# Designing a minibinder for a threonyl-tRNA synthetase editing domain

The target is a threonyl-tRNA synthetase editing domain-containing protein.

Target sequence: MKLLFIHSEWMKYEVRKKTKIAQRLEEKDKKKKFGQVLVVKICAESKDENKDDILEKTARNIKDIAKKVGESNIVLFPFAHLSDDLSNPVFALELIKNLKKCLEKSGYIVDTVPFGWVKKWSLETKGHPLAVLSRRL

Starting binder sequence: SEDKKLSSKELDKVFRSFLALLRLRNKGNKAAEKKLRAKYEKAKKEYLAGKISLEEFLKILIFAAKISFGAKVFEDINIDTLYRFAQ

Folding the sequences together gives this model.
């Protein structure tokens, strides 16, 4: 599991093209803009499929960073470019859905960037010493 | 969509990914995993021997997982889902 955390002044995305693994989207989810947010770029790796605690450990790491930077708004961003050894995409999508539910139960406001779509995206970092962090699990 | 013959290693990878999905939905059910693995190994032998097709093999896995993990775990798991694990 590889995570890249970007504490951002804003983030936006717009879907451009489906891939074979695209999740179904409503029109409202094809384009979004977020204000101040912790962007969590997530890459599930093949080795994560053998880890019984990967969901809880990932959620714990996300909450730890969100607390450190004082951010209640989280966007989960599937980002396969962080690894050469990807998990099965069905597992990755299910993991992200469960992470959203877990983080919401902990009191965070959580959204997800569409899985399996080619996207335009941009953000502006907050530029403080903890604004860009990574975790490897 | 031509069915390629999967190797023992490729089938084990499919099964690993399928178990990983089921663990996300039903954490801590080691007894269910053991039962499903036994059914998997039997179906794998039949597939590798050419006695069943890939589609028949995947249908056996769905049924075995339903018996082992319960019907609730299966609301979104179907034959198309398992084909994606096999690709």
């Amino acid at each position: 599991m590889k995570l890249l955390f970007i504490h951002s002044e804003w983030m936006k995305y717009e879907v451009r093209k489906k891939t074979k693994i695209a999740q179904r989207l409503e029109e409202k989810d094809k384009k979004k803009k977020f204000g101040q947010v912790l962007v969590v770029k997530i890459c599930a790796e093949s080795k994560d499929e053998n880890k019984d605690d990967i969901l809880e450990k990932t959620a714990r790491n996300i909450k730890d960073i969100a607390k450190k930077v004082g951010e209640s708004n989280i966007v989960l961003f599937p980002f396969a470019h962080l690894s050469d050894d990807l998990s099965n995409p069905v597992f990755a999508l299910e993991l992200i859905k469960n992470l959203k539910k877990c983080l919401e139960k902990s009191g965070y406001i959580v959204d997800t960037v569409p899985f399996g779509w080619v996207k335009k995206w941009s953000l502006e970092t907050k530029g403080h010493p903890l604004a860009v962090l990574s975790r490897r699990l | 969509s031509e069915d390629k013959k999967l190797s023992s290693k490729e089938l084990d990878k499919v099964f690993r990914s399928f178990l990983a999905l089921l663990r996300l939905r039903n954490k801590g059910n080691k007894a269910a995993e053991k039962k499903l693995r036994a059914k998997y190994e039997k179906a794998k032998k039949e597939y590798l021997a050419g006695k069943i097709s890939l589609e028949e093999f995947l249908k056996i896995l769905i049924f075995a997982a339903k018996i082992s993990f319960g019907a609730k775990v299966f609301e979104d798991i179907n034959i198309d889902t398992l084909y994606r694990f096999a690709q």

Every structure and binding outcome here is a computed prediction, with no measured affinity behind it.

## The binder's first helix and the adjoining loop

Mutant 1. In the binder's first helix, R23 hydrogen-bonds to the backbone of the target's E49, while L24 rests against the target's F91, E94 and L95. What does R23Y+L24W do?

Result: The pair is predicted to weaken binding greatly, and the mutant cannot be placed reliably on the target. Tyrosine may fail to replace the hydrogen bond, or tryptophan may overfill leucine's space. The starting design stays the best so far.

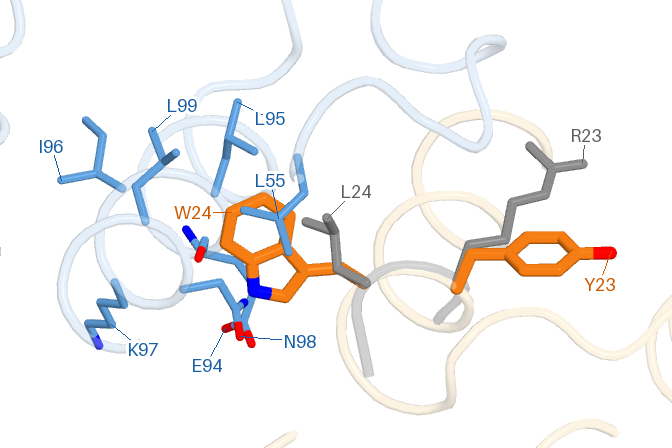
R23Y+L24W, laid onto the earlier design's pose near the target's L55, E94 and L95, with old side chains gray, new ones orange and target residues blue. In every panel, a dashed line is a polar contact in that particular model; the discussion ignores those that don't recur across predictions.

Mutant 2. Along the same helix, R25 lies against the target's E94 and forms a salt bridge with it. How does R23Y+R25I, which also replaces the arginine bonded to E49, compare?

Result: Binding is predicted to weaken sharply, with no trustworthy pose. Removing two positive charges that face an acidic surface is a plausible cause, though their shares cannot be separated.

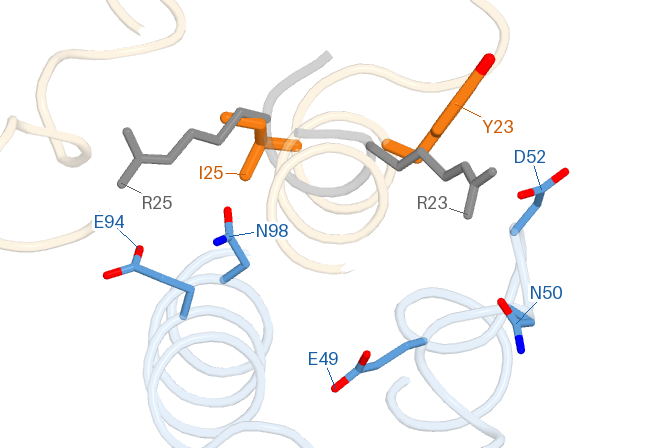
R23Y+R25I, shown with the target's E49, N50, D52, E94 and N98.

Mutant 3. The binder's S17 hydrogen-bonds to the target's E49 and touches N88. In the loop after the helix, K27 forms a salt bridge with the target's E56. What follows from S17Y+K27N?

Result: These swaps are predicted to weaken binding severely, leaving the binder's position uncertain. A large ring may not fit where serine sat, and neutral asparagine cannot keep the salt bridge.

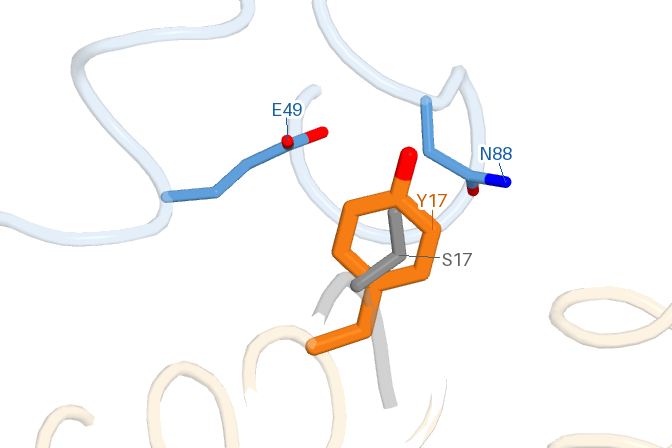
S17Y beside the target's E49 and N88.

Mutant 4. L24Q+K27R replaces the leucine lying on the target's F91, E94 and L95 and the lysine paired with E56. What is the expected effect?

Result: This mutant is predicted to weaken binding greatly and has no dependable pose. Arginine preserves the charge, so suspicion falls on the polar glutamine facing a largely hydrophobic patch, but neither swap is tested alone.

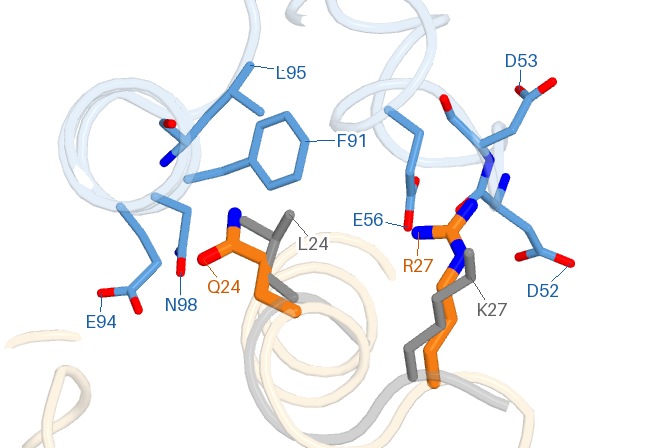
L24Q+K27R, laid onto the earlier design's pose near the target's D52, E56, F91 and L95.

## Positions in helices 1, 3 and 4

Mutant 5. I67, in the binder's third helix, has no lasting contact with the target. Does I67E matter?

Result: The swap is predicted to weaken binding. Glutamate also stays clear of the target, so contacts offer no explanation. A charge in place of a hydrophobic side chain may disturb the binder's own fold.

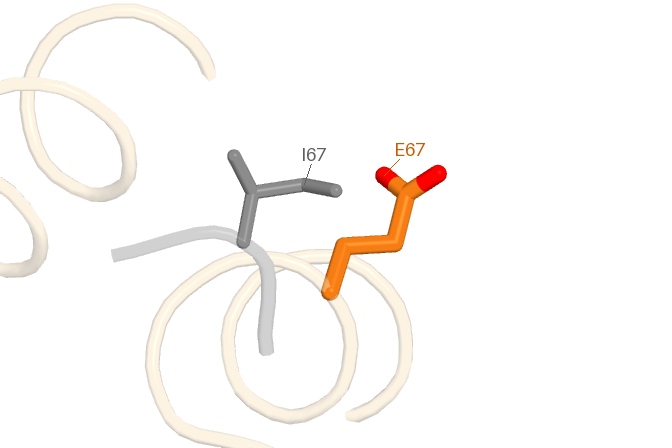
I67E, with no target residue near enough to draw.

Mutant 6. In the binder's first helix, R16 forms a salt bridge with the target's E49, and A20 sits against E49 and F91. How does R16H+A20E fare?

Result: Binding is predicted to weaken drastically, and no reliable pose emerges. Histidine is short and mostly neutral, while the new glutamate would bring a negative charge up against E49. Either could spoil the fit.

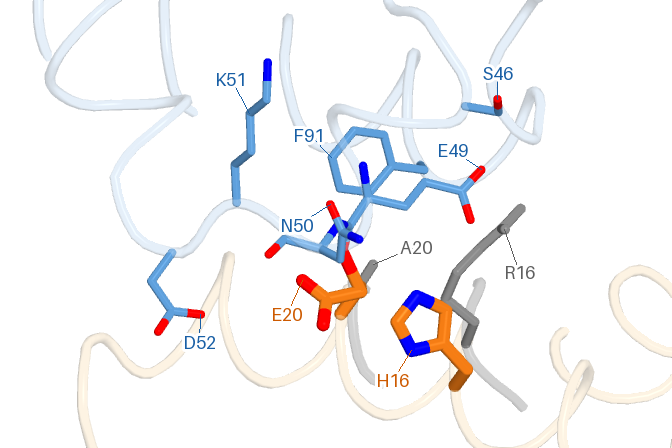
R16H+A20E among target residues including E49, N50 and F91.

Mutant 7. The binder's S17 meets the target's E49 and N88, L21 covers V90 and E94, and F85, in the fourth helix, leans on N88. What happens with S17N+L21A+F85Y?

Result: Together they are predicted to weaken binding greatly, with no convincing placement on the target. Alanine probably leaves V90 less well covered, while the other swaps add polar bulk near N88. No single cause stands out.

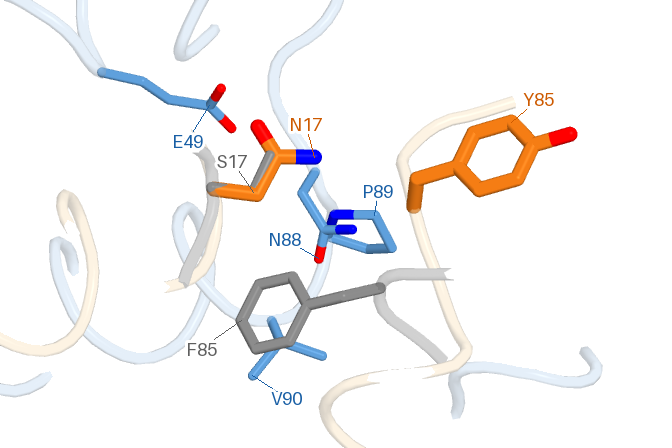
The S17N and F85Y swaps, laid onto the earlier design's pose by the target's E49, N88, P89 and V90.

Mutant 8. The binder's R16 and S17 both engage the target's E49, by a salt bridge and a hydrogen bond respectively. What comes of R16Y+S17R?

Result: The pair is predicted to weaken binding, and the pose is again doubtful. An arginine moved one position along points in a different direction, so it may not substitute for R16. The starting design is still the best so far.

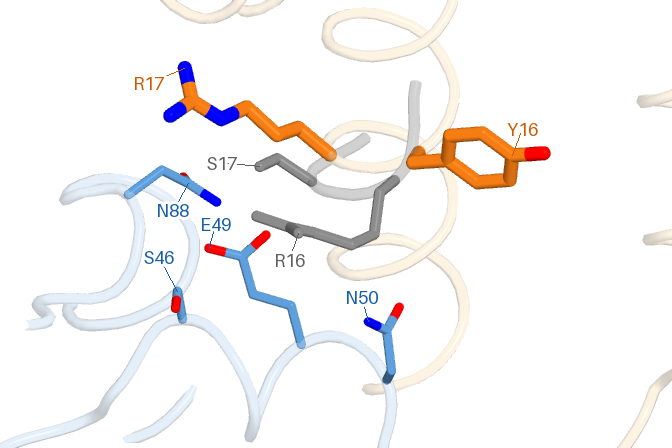
R16Y+S17R with the target's S46, E49, N50 and N88.

Mutant 9. The binder's F85 rests on N88, a loop residue of the target. What does F85I do by itself?

Result: F85I is predicted to strengthen binding and gives the new best design so far. I85 touches both N88 and V90 and makes a backbone hydrogen bond with N88, although the binder's R16 loses its salt bridge to E49. The smaller, branched side chain probably lets the fourth helix settle more snugly here.

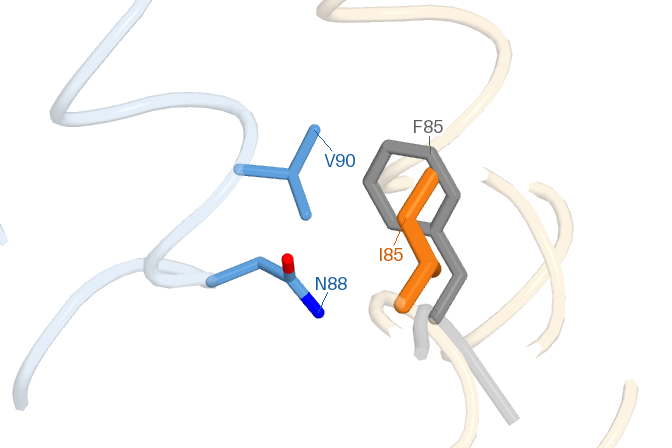
F85I next to the target's N88 and V90.

Mutant 10. With I85 carried forward, how does I67E, at the third-helix position that lacks steady target contact, behave?

Result: Once again it is predicted to weaken binding, even though the bridge from the binder's R16 to the target's E49 returns. E67 remains out of contact, so an indirect effect through the binder's fold is still only a guess.

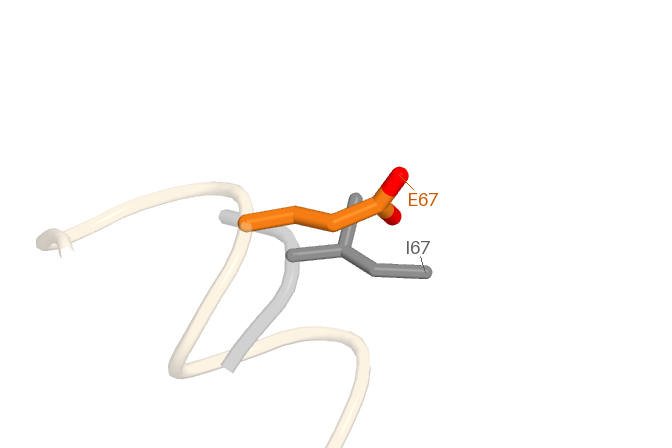
I67E in the design carrying I85, with no target residue close enough to show.

## Facing the target's acidic residues and F91

Mutant 11. The binder's R25 and K27 form salt bridges with the target's E94 and E56, respectively. How does R25K+K27L compare with the best design so far?

Result: Predicted binding is essentially unchanged, and the swaps are not kept. K25 maintains the bridge to E94, L27 only grazes the target's D52, and R16 regains its bridge to E49. Lysine appears adequate at 25, and the E56 bridge seems dispensable in this combination.

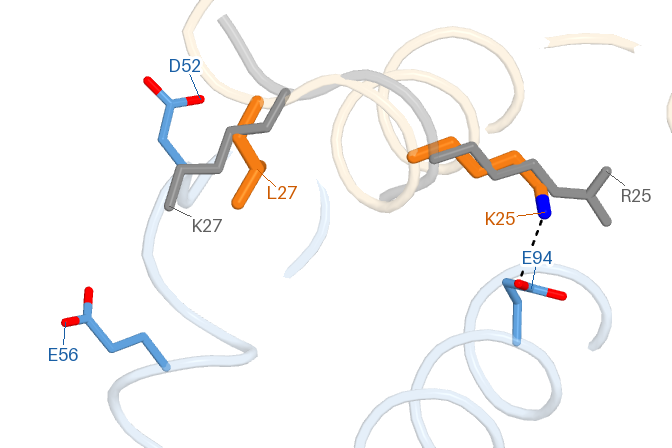
R25K+K27L with the target's D52, E56 and E94.

Mutant 12. The binder's R23 donates a hydrogen bond to the backbone of the target's E49. What is the effect of R23Y alone?

Result: On its own, this swap is predicted to weaken binding. Y23 holds no steady contact, and the return of the R16 bridge to E49 does not compensate. Arginine's reach and charge probably suit this acidic stretch, which may also explain part of the losses in mutants 1 and 2.

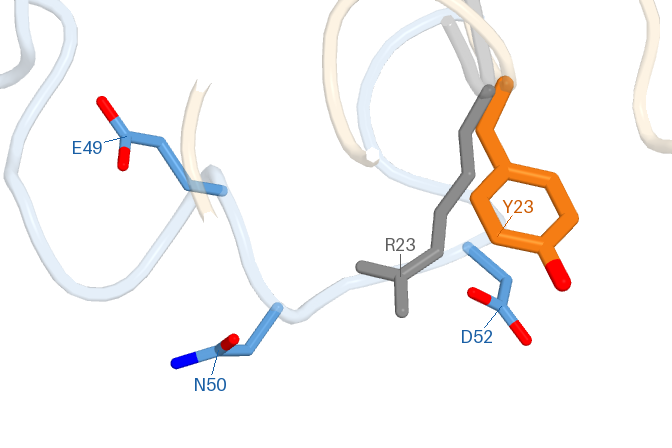
R23Y near the target's E49, N50 and D52.

Mutant 13. The binder's A20 lies against the target's E49 and F91, while I85 touches N88 and V90 and makes a backbone hydrogen bond with N88. What does A20F+I85L bring?

Result: Binding is predicted to weaken greatly, with no credible pose. Phenylalanine may be too large for position 20, as glutamate may have been in mutant 6, though leucine's different branching at 85 could contribute.

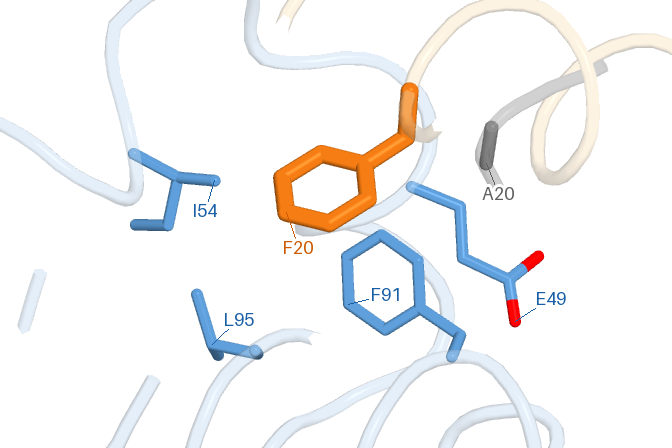
A20F with the target's E49, I54, F91 and L95.

Mutant 14. The binder's S17 hydrogen-bonds to the target's E49 and touches N88, and L21 lies over V90 and E94. What is predicted for S17A+L21I?

Result: The pair is predicted to strengthen binding, so both swaps join I85 in the best design so far. A17 gives up the hydrogen bond but stays against N88, and I21 adds the target's F91 to its contacts. R16 now lies along E49 and N50 with its salt bridge restored, while I85 stops packing against N88. A closer fit of the first helix is a likely reason, but neither swap can be credited alone.

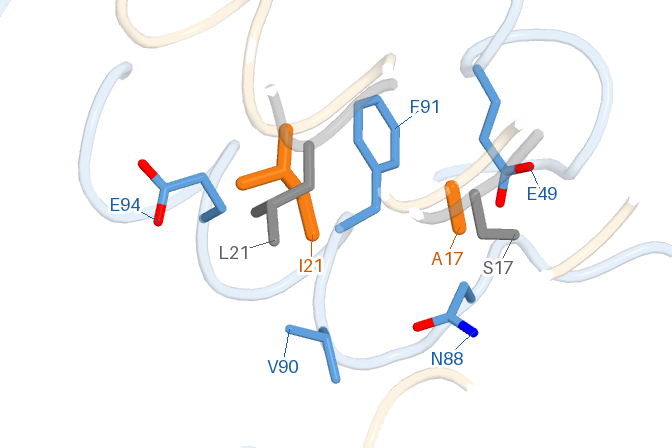
S17A+L21I facing the target's E49, N88, V90, F91 and E94.

Mutant 15. The binder's R16 now rests on the target's E49 and N50 and pairs its charge with E49. How does R16Y fare as a single swap?

Result: It is predicted to weaken binding. Y16 keeps no regular contact, and the binder's R23 also loses its hydrogen bond to the E49 backbone. This suggests that arginine at 16 helps hold the neighbouring part of the helix in place.

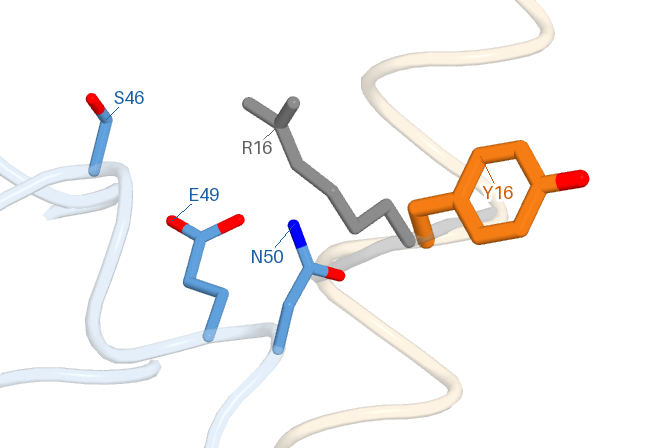
R16Y beside the target's S46, E49 and N50.

## The centre and margins of the interface

Mutant 16. The binder's A20 sits against the target's E49 and F91, its loop residue E75 has no steady target contact, and R84 in the fourth helix just brushes V90. What does A20G+E75K+R84A do?

Result: The trio is predicted to strengthen binding and is carried forward as the best design so far. G20 only skims E49 and F91, K75 stays away from the target, and A84 still brushes V90. The binder's L24 also loses a contact it had acquired with the target's L55. These contacts do not account for the gain. Glycine might relieve crowding, or the other swaps might act through charge or folding.

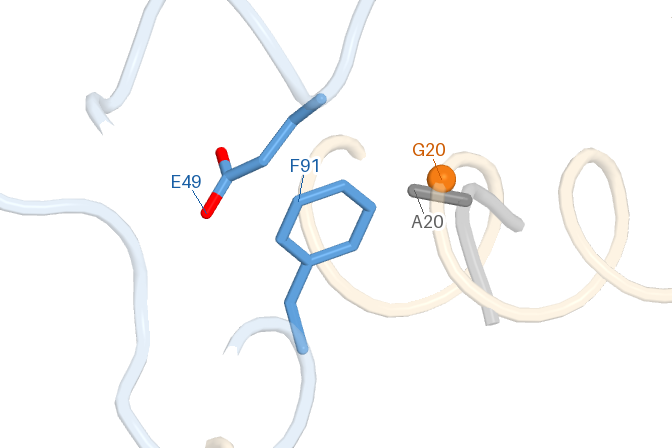
A20G opposite the target's E49 and F91.

Mutant 17. Near the binder's N-terminus, neither K4 in a loop nor K9 in the first helix keeps contact with the target. What follows from K4R+K9E?

Result: The pair is predicted to leave binding about the same and is not retained. Both new residues stay out of the interface, which probably explains why even a charge reversal is tolerated.

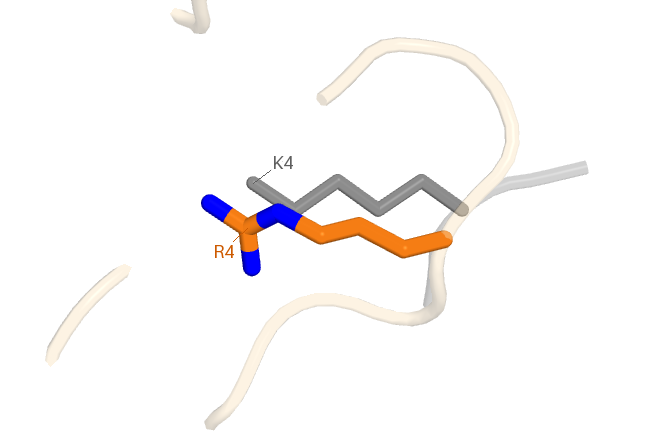
K4R, with no target residue within drawing range.

Mutant 18. The binder's R16 lies on the target's E49 and N50, forming a salt bridge with E49, and A17 touches N88. How does R16Y+A17H compare?

Result: It is predicted to weaken binding greatly. Yet Y16 hydrogen-bonds to the backbone of the target's S46 and rests on E49 and N50, while H17 hydrogen-bonds to E49 and touches E49 and N88. The binder's R23 also gains a hydrogen bond to N50. The lost salt bridge and the bulk at 17 may outweigh these additions, a reminder that new hydrogen bonds need not improve a design.

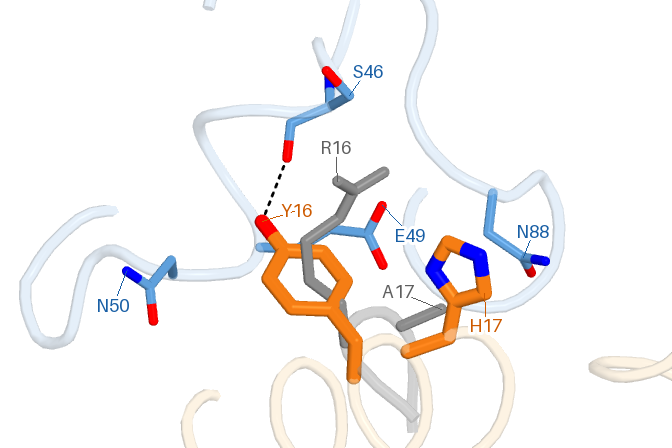
R16Y+A17H with the target's S46, E49, N50 and N88.

## The whole complex

Mutant 16 is the best design overall. It carries S17A+A20G+L21I+E75K+R84A+F85I, has a confidently modelled interface, and is predicted to bind far more strongly than the starting design.

Final binder sequence: SEDKKLSSKELDKVFRAFLGILRLRNKGNKAAEKKLRAKYEKAKKEYLAGKISLEEFLKILIFAAKISFGAKVFKDINIDTLYAIAQ

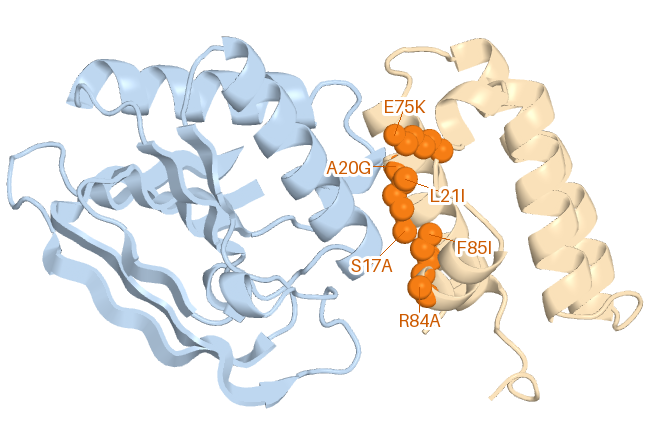
The whole final complex, with the target pale blue, the binder pale orange and side chains that differ from the start as orange spheres.

## What this target wants from a binder

The predictions favor a helix that combines positive charges for the target's acidic residues with compact hydrophobic side chains for V90, F91 and L95. Arginine is preferred at binder positions 16 and 23. R16 forms a salt bridge with E49, and R23 bonds to the E49 backbone and, in the final model, pairs with D52. Tyrosine alone at either position is predicted to weaken binding.

Position 25 can reach E94 with arginine or lysine, while the bridge from K27 to E56 looks less essential. The binder's K30 also pairs with D52, and its E33 puts a like charge near that residue, but neither position is tested.

For packing, the predictions favor isoleucine at 85, by the target's N88 and V90, and this is the only gain traced to a single swap. They also favor isoleucine at 21 and leucine at 24 over the F91 patch, with very small residues at 17 and 20, although this evidence comes from combined swaps.

The models argue against bulky side chains at 17 and 20, tryptophan or glutamine at 24, and extra negative charge beside E49. They also disfavor glutamate at 67, even though that position makes no steady contact with the target.